# Minibinder against a mycobacterial PUA domain-containing protein

## Starting design and how it sits

The target was a PUA domain-containing protein from a Mycobacterium species; the sequence may be one domain of it. All structures and binding outcomes on this page were computed, and none was measured.

Target sequence: MRYAAEAAGSLTLDEGAVRAVVAQRRSLLAAGITTISGRFYAGDVVELRGPDATMVARGVVAYDATELATMMGRSTTDLPGELRRPAVHADDLVAVQPAK

Starting binder, 86 residues: SLELEKREKAERIILAIEVRLQKASERAINASKKNLKKLKAALQDLIKVAGEENYYVVMFKKLIPEYKAQLEEKIKEYEAKKAANQ

Folding the sequences together gives this model.
């Protein structure tokens, strides 16, 4: 990324969600979110962090922070239809490359 | 301040463009086109408050052609993949 600007907030992921996002390049589902931090709106970039707080990716969220707070930890089938989109679509994710 | 608000709005759009320009999917390309349009509008709002010679206005103006070139590259990449799958 060429321009350095501060992300609007962060999401902490469980270990399964980290593997899905980083290794498998899948979308982030709300079920995999354990903590939400900061104030953000749909379309904002947030940091995605593993359980140890290490940043593993950045992503464009599909929902406001308040919406995600009602969704986190719940499976997609337990959510109303308007909330069944991924929290961060796979096309909106960039994994952090490890420094050499 | 109003200048800071306009700057921060533009910065959030810039971050989203940089994430989305990593992908050559149709969805990512369409989202990048929309974000680039929004960036141009946010830059105009910043110009109204801060003026054409403001440090951030000058910097953001330089980013726009770079993002446009990167978007064109991703469009070519997407079209090549689509053609290879036919």
């Amino acid at each position: 990324m060429r321009y350095a600007a501060e992300a609007a907030g962060s999401l902490t992921l469980d270990e399964g969600a980290v593997r899905a996002v980083v290794a498998q390049r899948r979308s982030l589902l709300a079920a995999g979110i354990t903590t939400i931090s900061g104030r953000f709106y749909a379309g904002d970039v947030v940091e995605l962090r593993g359980p140890d707080a290490t940043m593993v990716a950045r992503g464009v969220v599909a929902y406001d922070a308040t919406e995600l707070a009602t969704m986190m930890g719940r499976s997609t089938t337990d959510l109303p239809g308007e909330l069944r989109r991924p929290a961060v679509h796979a096309d909106d994710l960039v994994a952090v490359q490890p420094a050499k | 301040s109003l200048e800071l608000e306009k700057r921060e709005k533009a910065e959030r759009i810039i971050l989203a463009i940089e994430v989305r320009l990593q992908k050559a999917s149709e969805r990512a390309i369409n989202a990048s086109k929309k974000n680039l349009k929004k960036l141009k509008a946010a830059l105009q709002d910043l110009i109204k408050v801060a003026g054409e010679e403001n440090y951030y206005v000058v910097m953001f103006k330089k980013l726009i052609p770079e993002y446009k070139a990167q978007l064109e590259e991703k469009i070519k990449e997407y079209e090549a993949k689509k053609a290879a799958n036919q």

The binder was a three-helix minibinder, with helix 1 supplying most of the interface. Its E11, I14 and E18 met target Y3, joined by M59, F60 and L63 from helix 3. Further along helix 1, L15 and V19 packed on target V45, and V19 also reached V60, D92 and V94. Charge framed this greasy strip: binder R12 paired with target D44, while binder R20 and R27 both paired with target D92. Near the first turn, Q22 touched target V94, K23 packed on target D91, and S25 hydrogen-bonded to D91.

## L15A + R20Y + Q70L

In the starting design, L15 packed on target A5 and V45, and R20 packed on V60 and D92 while holding a salt bridge to D92. Q70, on helix 3, had no steady target contact. For the L15A + R20Y + Q70L variant, the predicted binding affinity improved plainly. A15 kept V45 but released A5, Y20 stayed on V60 and D92 without the salt bridge, and L70 only grazed target R2. Tyrosine's ring may suit V60 better than a charged chain, though the contacts do not fully explain the gain. The mutant became the reference, carrying all three mutations.

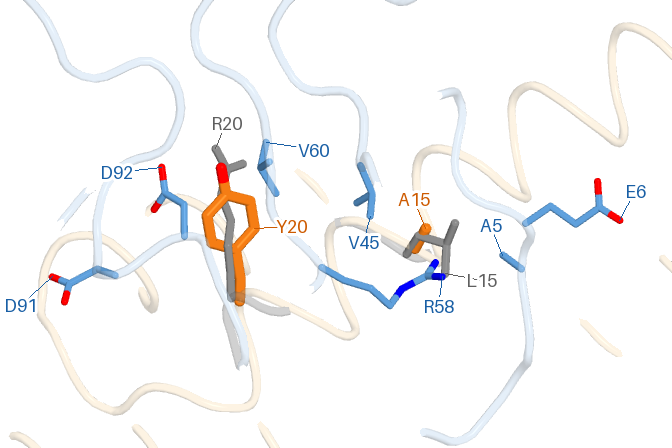
L15A and R20Y near target residues A5, E6, V45, R58, V60, D91 and D92, with the old side chains gray, the new ones orange and the target blue. Here and below, any dashes link polar atoms that lie close in one sampled model; a bond that most other predictions lack is treated as absent in the text.

## R27H + M59F + A69K

In the reference, R27 packed on target H89 and D91 and formed a salt bridge with D92. M59 packed on target Y3; A69 had no steady target contact. The R27H + M59F + A69K substitution was predicted to reduce affinity for the target by a large margin. The model gave no dependable placement, so no new contacts can be read. Histidine is shorter than arginine and less reliably charged, which may have weakened the hold on D92, but three mutations came together. The reference stayed.

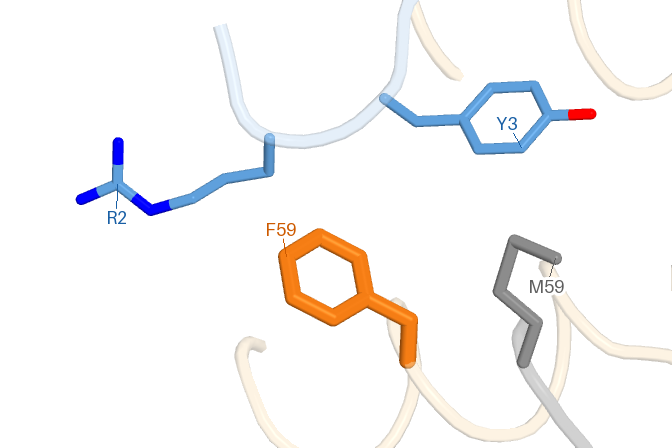
M59F laid onto the earlier design's pose, with target R2 and Y3.

## R27H + K34A + M59F

This mutant kept two of those mutations and swapped the third for K34A, at a helix 2 position with no steady target contact. R27 again started from H89, D91 and D92, and M59 from Y3. Variant R27H + K34A + M59F -> predicted affinity loss, and a large one. The binding mode was again unresolved. Losing arginine's firm charge remained a plausible cause, with M59F not yet separated from it. The reference was unchanged.

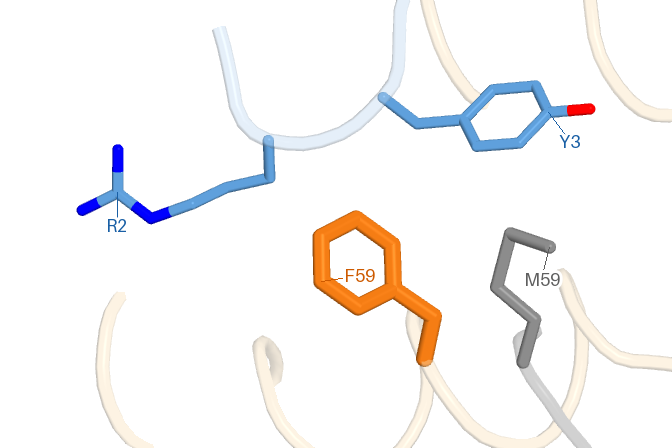
M59F laid onto the earlier design's pose, with target R2 and Y3.

## E11K + R27L + Y67F

E11 hydrogen-bonded to and packed on target Y3, R27 held the H89, D91 and D92 corner, and Y67 on helix 3 packed on target R2. Predicted engagement of the target by the E11K + R27L + Y67F variant waned severely. No trustworthy pose emerged. Leucine carries no charge, so R27L removed any chance of a salt bridge to D92; the shares of E11K and Y67F cannot be told apart from it. The reference stayed.

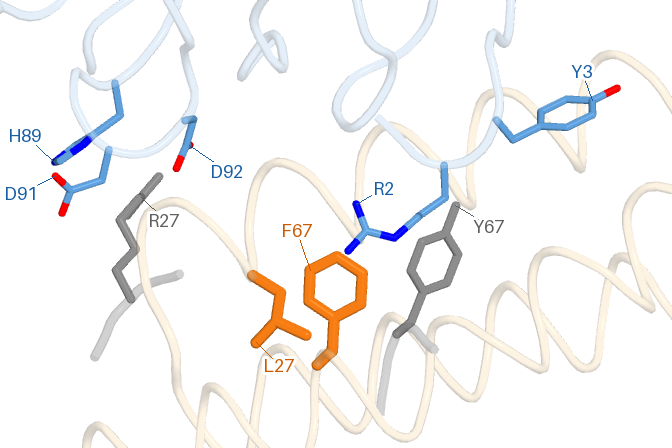
R27L and Y67F laid onto the earlier design's pose, with target R2, Y3, H89, D91 and D92.

## E3R + R27H

E3, near the start of helix 1, had no steady target contact, while R27 packed on H89 and D91 and paired with D92. For the E3R + R27H variant, we'd expect binding to be much weaker than the reference's. The complex could not be placed with confidence. Since E3 sat away from the target, the likelier culprit was histidine's weaker charge beside D92, though E3R was not tested alone. The reference was kept.

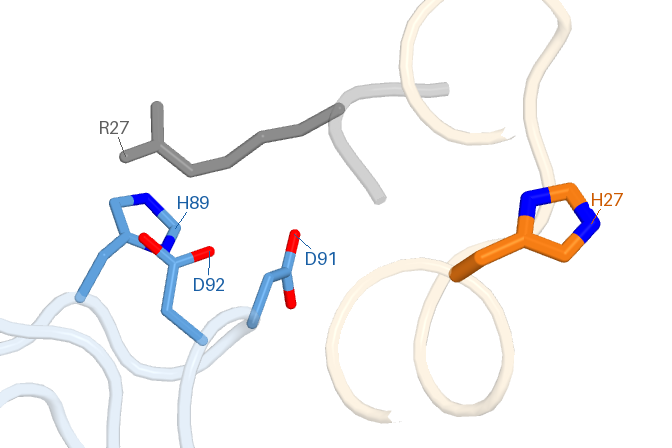
R27H laid onto the earlier design's pose, with target H89, D91 and D92.

## E18L + V19L + L46F

E18 packed on target M1 and R2 and hydrogen-bonded to the backbone of R2 and Y3. V19 packed on V45, V60, D92 and L93; L46 had no steady target contact. Variant E18L + V19L + L46F was annotated as affinity-preserving, by prediction. L18 made only light contact with Y3 and A5, while L19 spread over V45, R58, G59, V60 and V94. Y20 gained a hydrogen bond to D92, and S25 lost its one to D91. Leucine's extra bulk at 19 may have offset the polar contacts lost at 18. With no clear gain, the reference stayed.

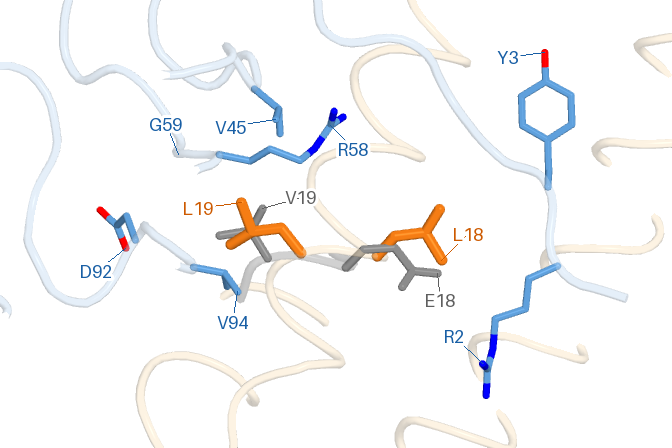
E18L and V19L, with target R2, Y3, V45, R58, G59, D92 and V94.

## R27H + M59F

This mutant carried only the pair shared by two earlier ones: R27, on H89, D91 and D92, and M59, on Y3. For the R27H + M59F variant, the predicted binding affinity declined greatly. No reliable pose was found. The pair was therefore enough for the predicted loss without A69K or K34A, and the weaker charge facing D92 was still a reasonable explanation. The reference did not move.

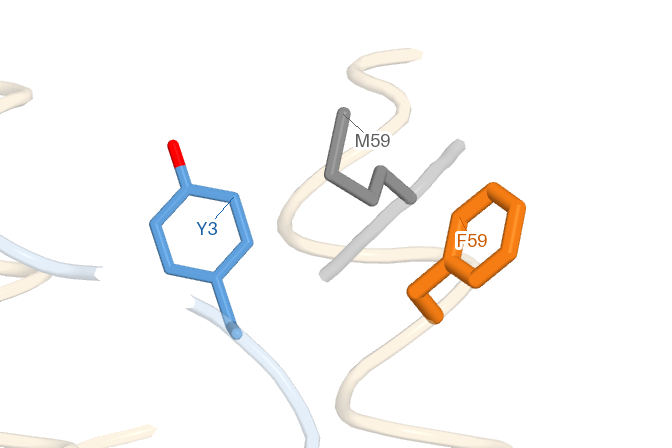
M59F laid onto the earlier design's pose, with target Y3.

## I14V + Y20R + F60V

I14 and F60 both packed on target Y3, from helices 1 and 3, while Y20 packed on V60 and D92. The I14V + Y20R + F60V substitution was predicted to reduce affinity for the target substantially. R20 formed a salt bridge with D92 but left V60, and neither new valine kept a steady target contact. E11 lost its hydrogen bond to Y3, and L63 lost its packing there. The smaller valines probably left Y3 poorly covered, which one salt bridge did not repay. The reference remained.

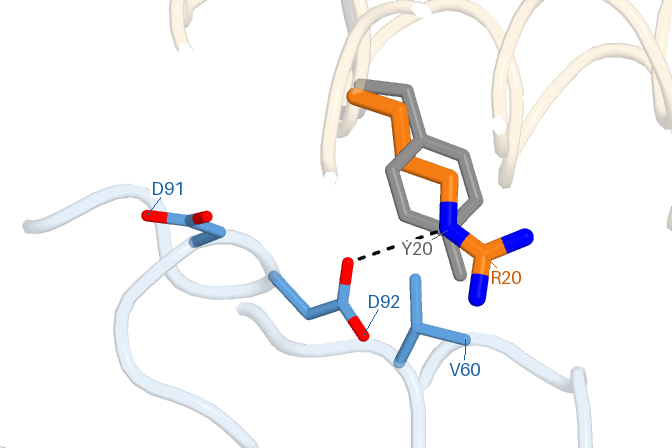
Y20R, with target V60, D91 and D92.

## R7A + E18A + S25Q

R7 had no steady target contact. E18 packed on M1 and R2 and hydrogen-bonded to the backbone of R2 and Y3, and S25 hydrogen-bonded to D91. Variant R7A + E18A + S25Q -> predicted affinity loss, again large. The modelled complex was too uncertain to show replacement contacts. Alanine cannot make glutamate's side-chain hydrogen bonds, which may have mattered, but E18L had been tolerated in other company, so the cause stayed open. The reference was retained.

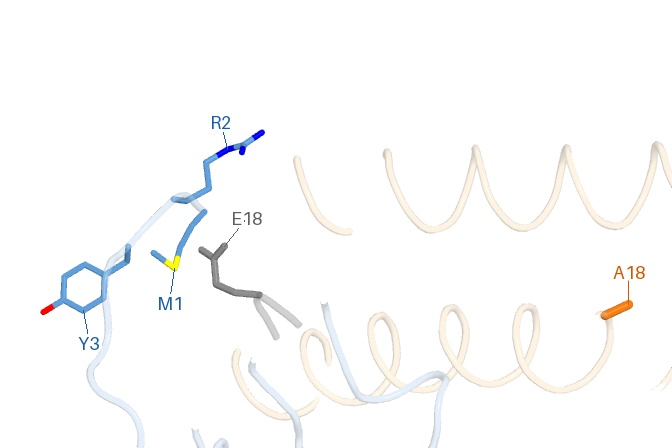
E18A laid onto the earlier design's pose, with target M1, R2 and Y3.

## R27H + E53D

E53 lay in a loop without steady target contact, and E53D kept its negative charge. R27 started from its usual H89, D91 and D92 contacts. Predicted engagement of the target by the R27H + E53D variant waned markedly. No dependable pose followed. With so mild a partner mutation, suspicion fell on R27H and its less certain charge, though this pairing did not isolate it. The reference stayed.

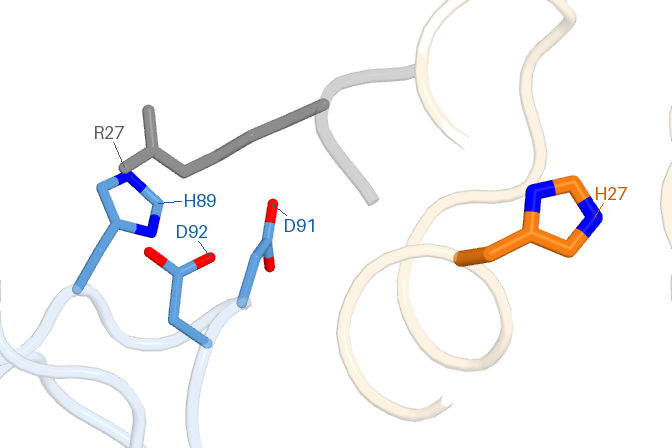
R27H laid onto the earlier design's pose, with target H89, D91 and D92.

## Q22L + R27H

Q22, near the end of helix 1, packed on target V94; R27 held H89, D91 and D92. For the Q22L + R27H variant, we'd expect binding to be far weaker than the reference's. The model could not settle the complex. Leucine is nonpolar and should not clash in character with V94, so the weakened charge at 27 was the simpler explanation, without clearing Q22L. The reference was unchanged.

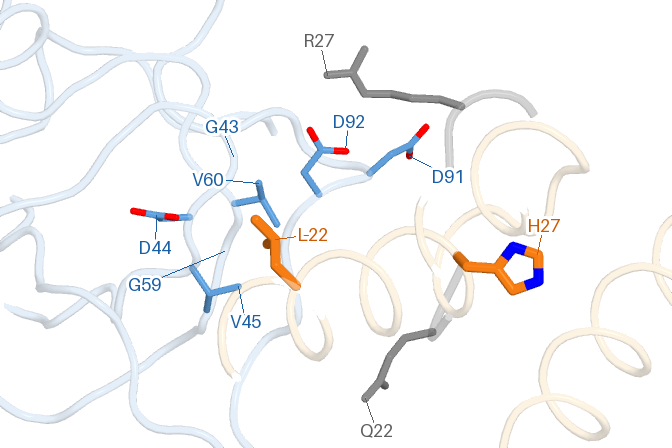
Q22L and R27H laid onto the earlier design's pose, with target G43, D44, V45, G59, V60, D91 and D92.

## V19L + M59F

V19 packed on V45, V60, D92 and L93, and M59 on Y3. Here both mutations were tried with R27 intact. Variant V19L + M59F was annotated as affinity-enhancing, a plain predicted gain. L19 packed on V45, R58, G59, V60 and V94, while F59 stayed on Y3. R12 added packing on D44, and Y20 gained a hydrogen bond to D92; S25 lost its one to D91. Leucine's larger nonpolar side chain probably covered more of the valine-rich strip, though the two mutations were not separated. This mutant became the reference, adding L19 and F59 to A15, Y20 and L70.

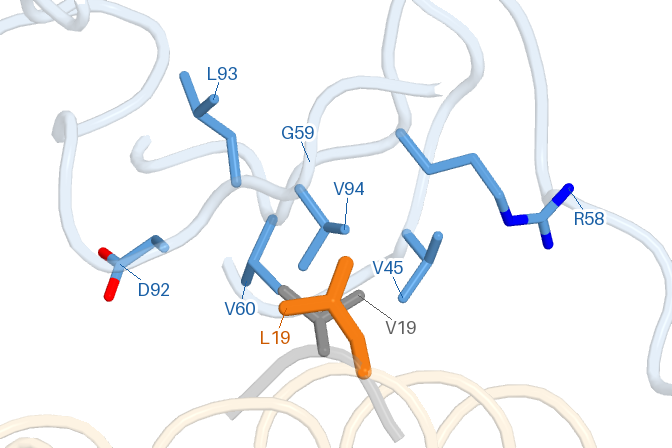
V19L, with target V45, R58, G59, V60, D92, L93 and V94.

## E11D + Q22M + R27E

E11 hydrogen-bonded to and packed on Y3, Q22 packed on V94, and R27 packed on H89 and D91 and paired with D92. For the E11D + Q22M + R27E variant, the predicted binding affinity declined heavily. D11 and M22 kept the contacts of the residues they replaced. E27, however, sat close to D91, negative against negative, and the salt bridge to D92 was gone. That repulsion is the likeliest reason. E18 also lost contacts with R2, and K23 left D91. The reference stayed.

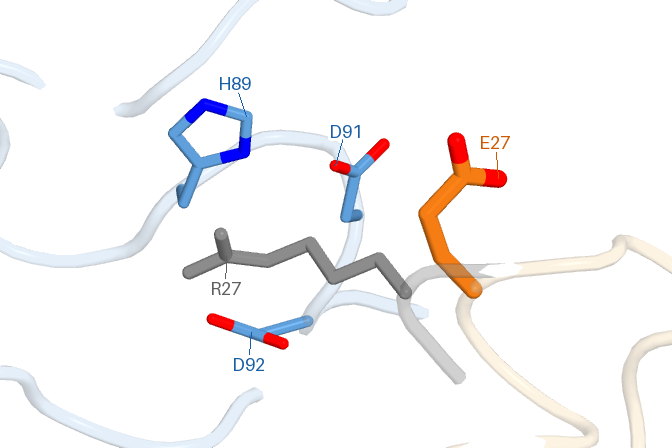
R27E, with target H89, D91 and D92.

## F60V + L70E

F60 packed on target Y3, and L70 grazed target R2. The F60V + L70E substitution was predicted to reduce affinity for the target by a wide margin. The pose was not dependable enough to read. Valine lacks phenylalanine's ring and may have covered Y3 poorly. An acid near R2 is not an obvious charge problem, so L70E's part is unexplained. The reference was kept.

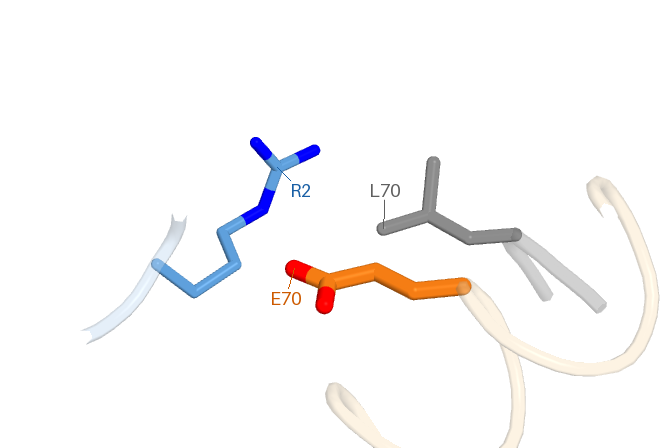
L70E laid onto the earlier design's pose, with target R2.

## I14Q + Y20F

I14 packed on Y3. Y20 packed on V60 and D92 and hydrogen-bonded to D92. Variant I14Q + Y20F -> predicted affinity loss, a large one. Q14 made only slight contact with Y3 and A5. F20 kept the packing but, lacking a hydroxyl, lost the hydrogen bond. E18 also released M1 and its hydrogen bonds to the backbone of R2 and Y3. A polar chain at 14 and a missing hydroxyl at 20 both plausibly hurt. The reference remained.

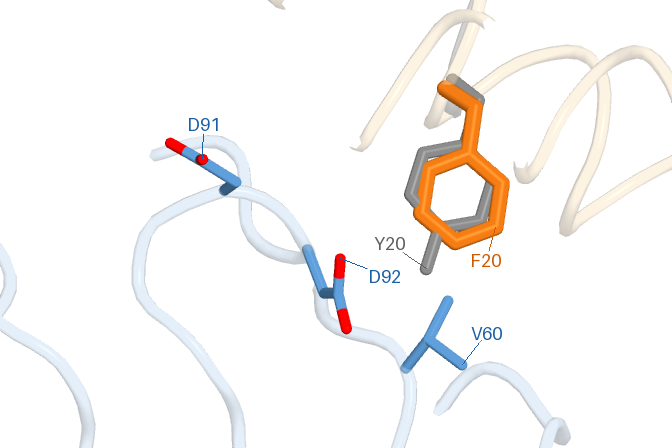
Y20F, with target V60, D91 and D92.

## A15K + F60N

A15 packed on V45, and F60 on Y3. Predicted engagement of the target by the A15K + F60N variant waned strongly. K15 still packed on V45 and added a hydrogen bond to the backbone of target E6. N60 merely brushed R2, and E11 and I14 both lost Y3. Small, polar asparagine was probably a poor stand-in for an aromatic ring against Y3, though A15K may have contributed. The reference stayed.

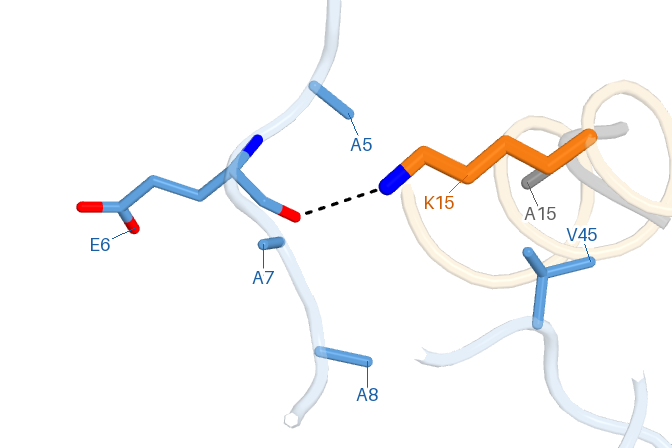
A15K, with target A5, E6, A7, A8 and V45.

## E11Q + F60G

E11 hydrogen-bonded to and packed on Y3, where F60 also packed. For the E11Q + F60G variant, we'd expect binding to be much weaker than the reference's. Q11 had only faint contact with Y3 and A5, and G60 had no steady contact. E18 lost M1 and its hydrogen bonds to the backbone of R2 and Y3. Glycine has no side chain to cover Y3, a likely part of the loss. The reference was unchanged.

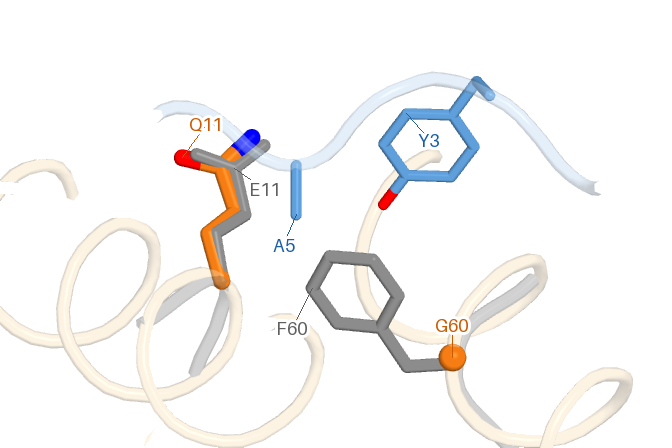
E11Q and F60G, with target Y3 and A5.

## E11L + Q22L

E11 made its hydrogen bond and packing on Y3, and Q22 packed on V94. Variant E11L + Q22L was annotated as affinity-lowering, with a large predicted drop. L11 still packed on Y3 but could not hydrogen-bond through its side chain, and L22 had no steady target contact. F60 lost Y3, and L63 lost R2. The missing polar contact at 11 may have mattered, but the mutations were not separated. The reference stayed.

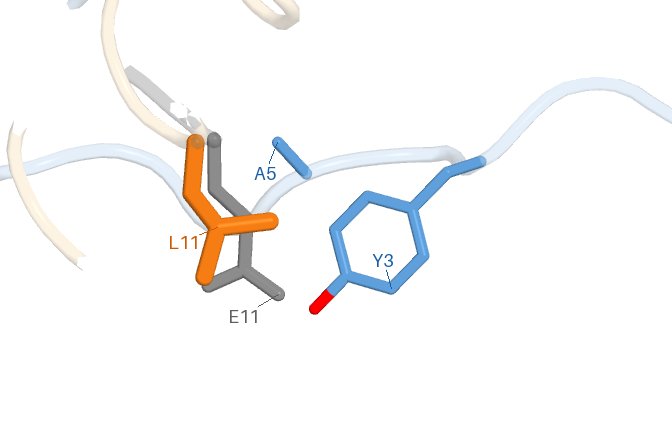
E11L, with target Y3 and A5.

## Best design

The best design was the V19L + M59F mutant, which differed from the start by L15A, V19L, R20Y, M59F and Q70L. It was predicted to bind far better than the starting design.

Best binder sequence: SLELEKREKAERIIAAIELYLQKASERAINASKKNLKKLKAALQDLIKVAGEENYYVVFFKKLIPEYKALLEEKIKEYEAKKAANQ

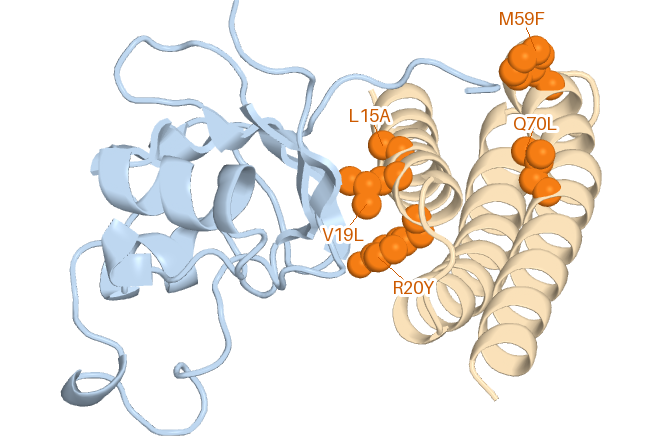
The whole final complex, with the target pale blue, the binder pale orange and the side chains that differ from the start as orange spheres.

## What this target wants from a binder

The predictions favor a nonpolar, partly aromatic cover over target Y3. Binder I14, F59, F60 and L63 provided it. Every replacement of F60 (V, N or G) came with a large predicted loss, as did V or Q at 14, always alongside other mutations. M59F was accepted when R27 was kept. E11 added a hydrogen bond to Y3; K, D, Q and L there all accompanied losses, but D preserved its contacts, so that case points elsewhere.

Over target V45, V60 and V94, the predictions favor leucine at 19, which appeared in one neutral and one improved mutant. Tyrosine at 20 combined packing on V60 with a hydrogen bond to D92; arginine gave up the first and phenylalanine the second. Alanine sufficed at 15.

The acidic corner at D91 and D92 favors arginine at 27. Histidine, leucine and glutamate all accompanied large losses, and glutamate placed like charges together. R12 likewise paired with D44 in both the starting and the best design, though it was never mutated.

Other positions are less certain. E18 made useful-looking contacts with R2 and Y3, yet leucine was tolerated there once. The hydrogen bond from S25 to D91 disappeared in the improved mutant, so it seems dispensable. The safest course, on these predictions, is to keep R27 and the cover on Y3, avoid acids facing D91 and D92, and test uncertain positions one at a time.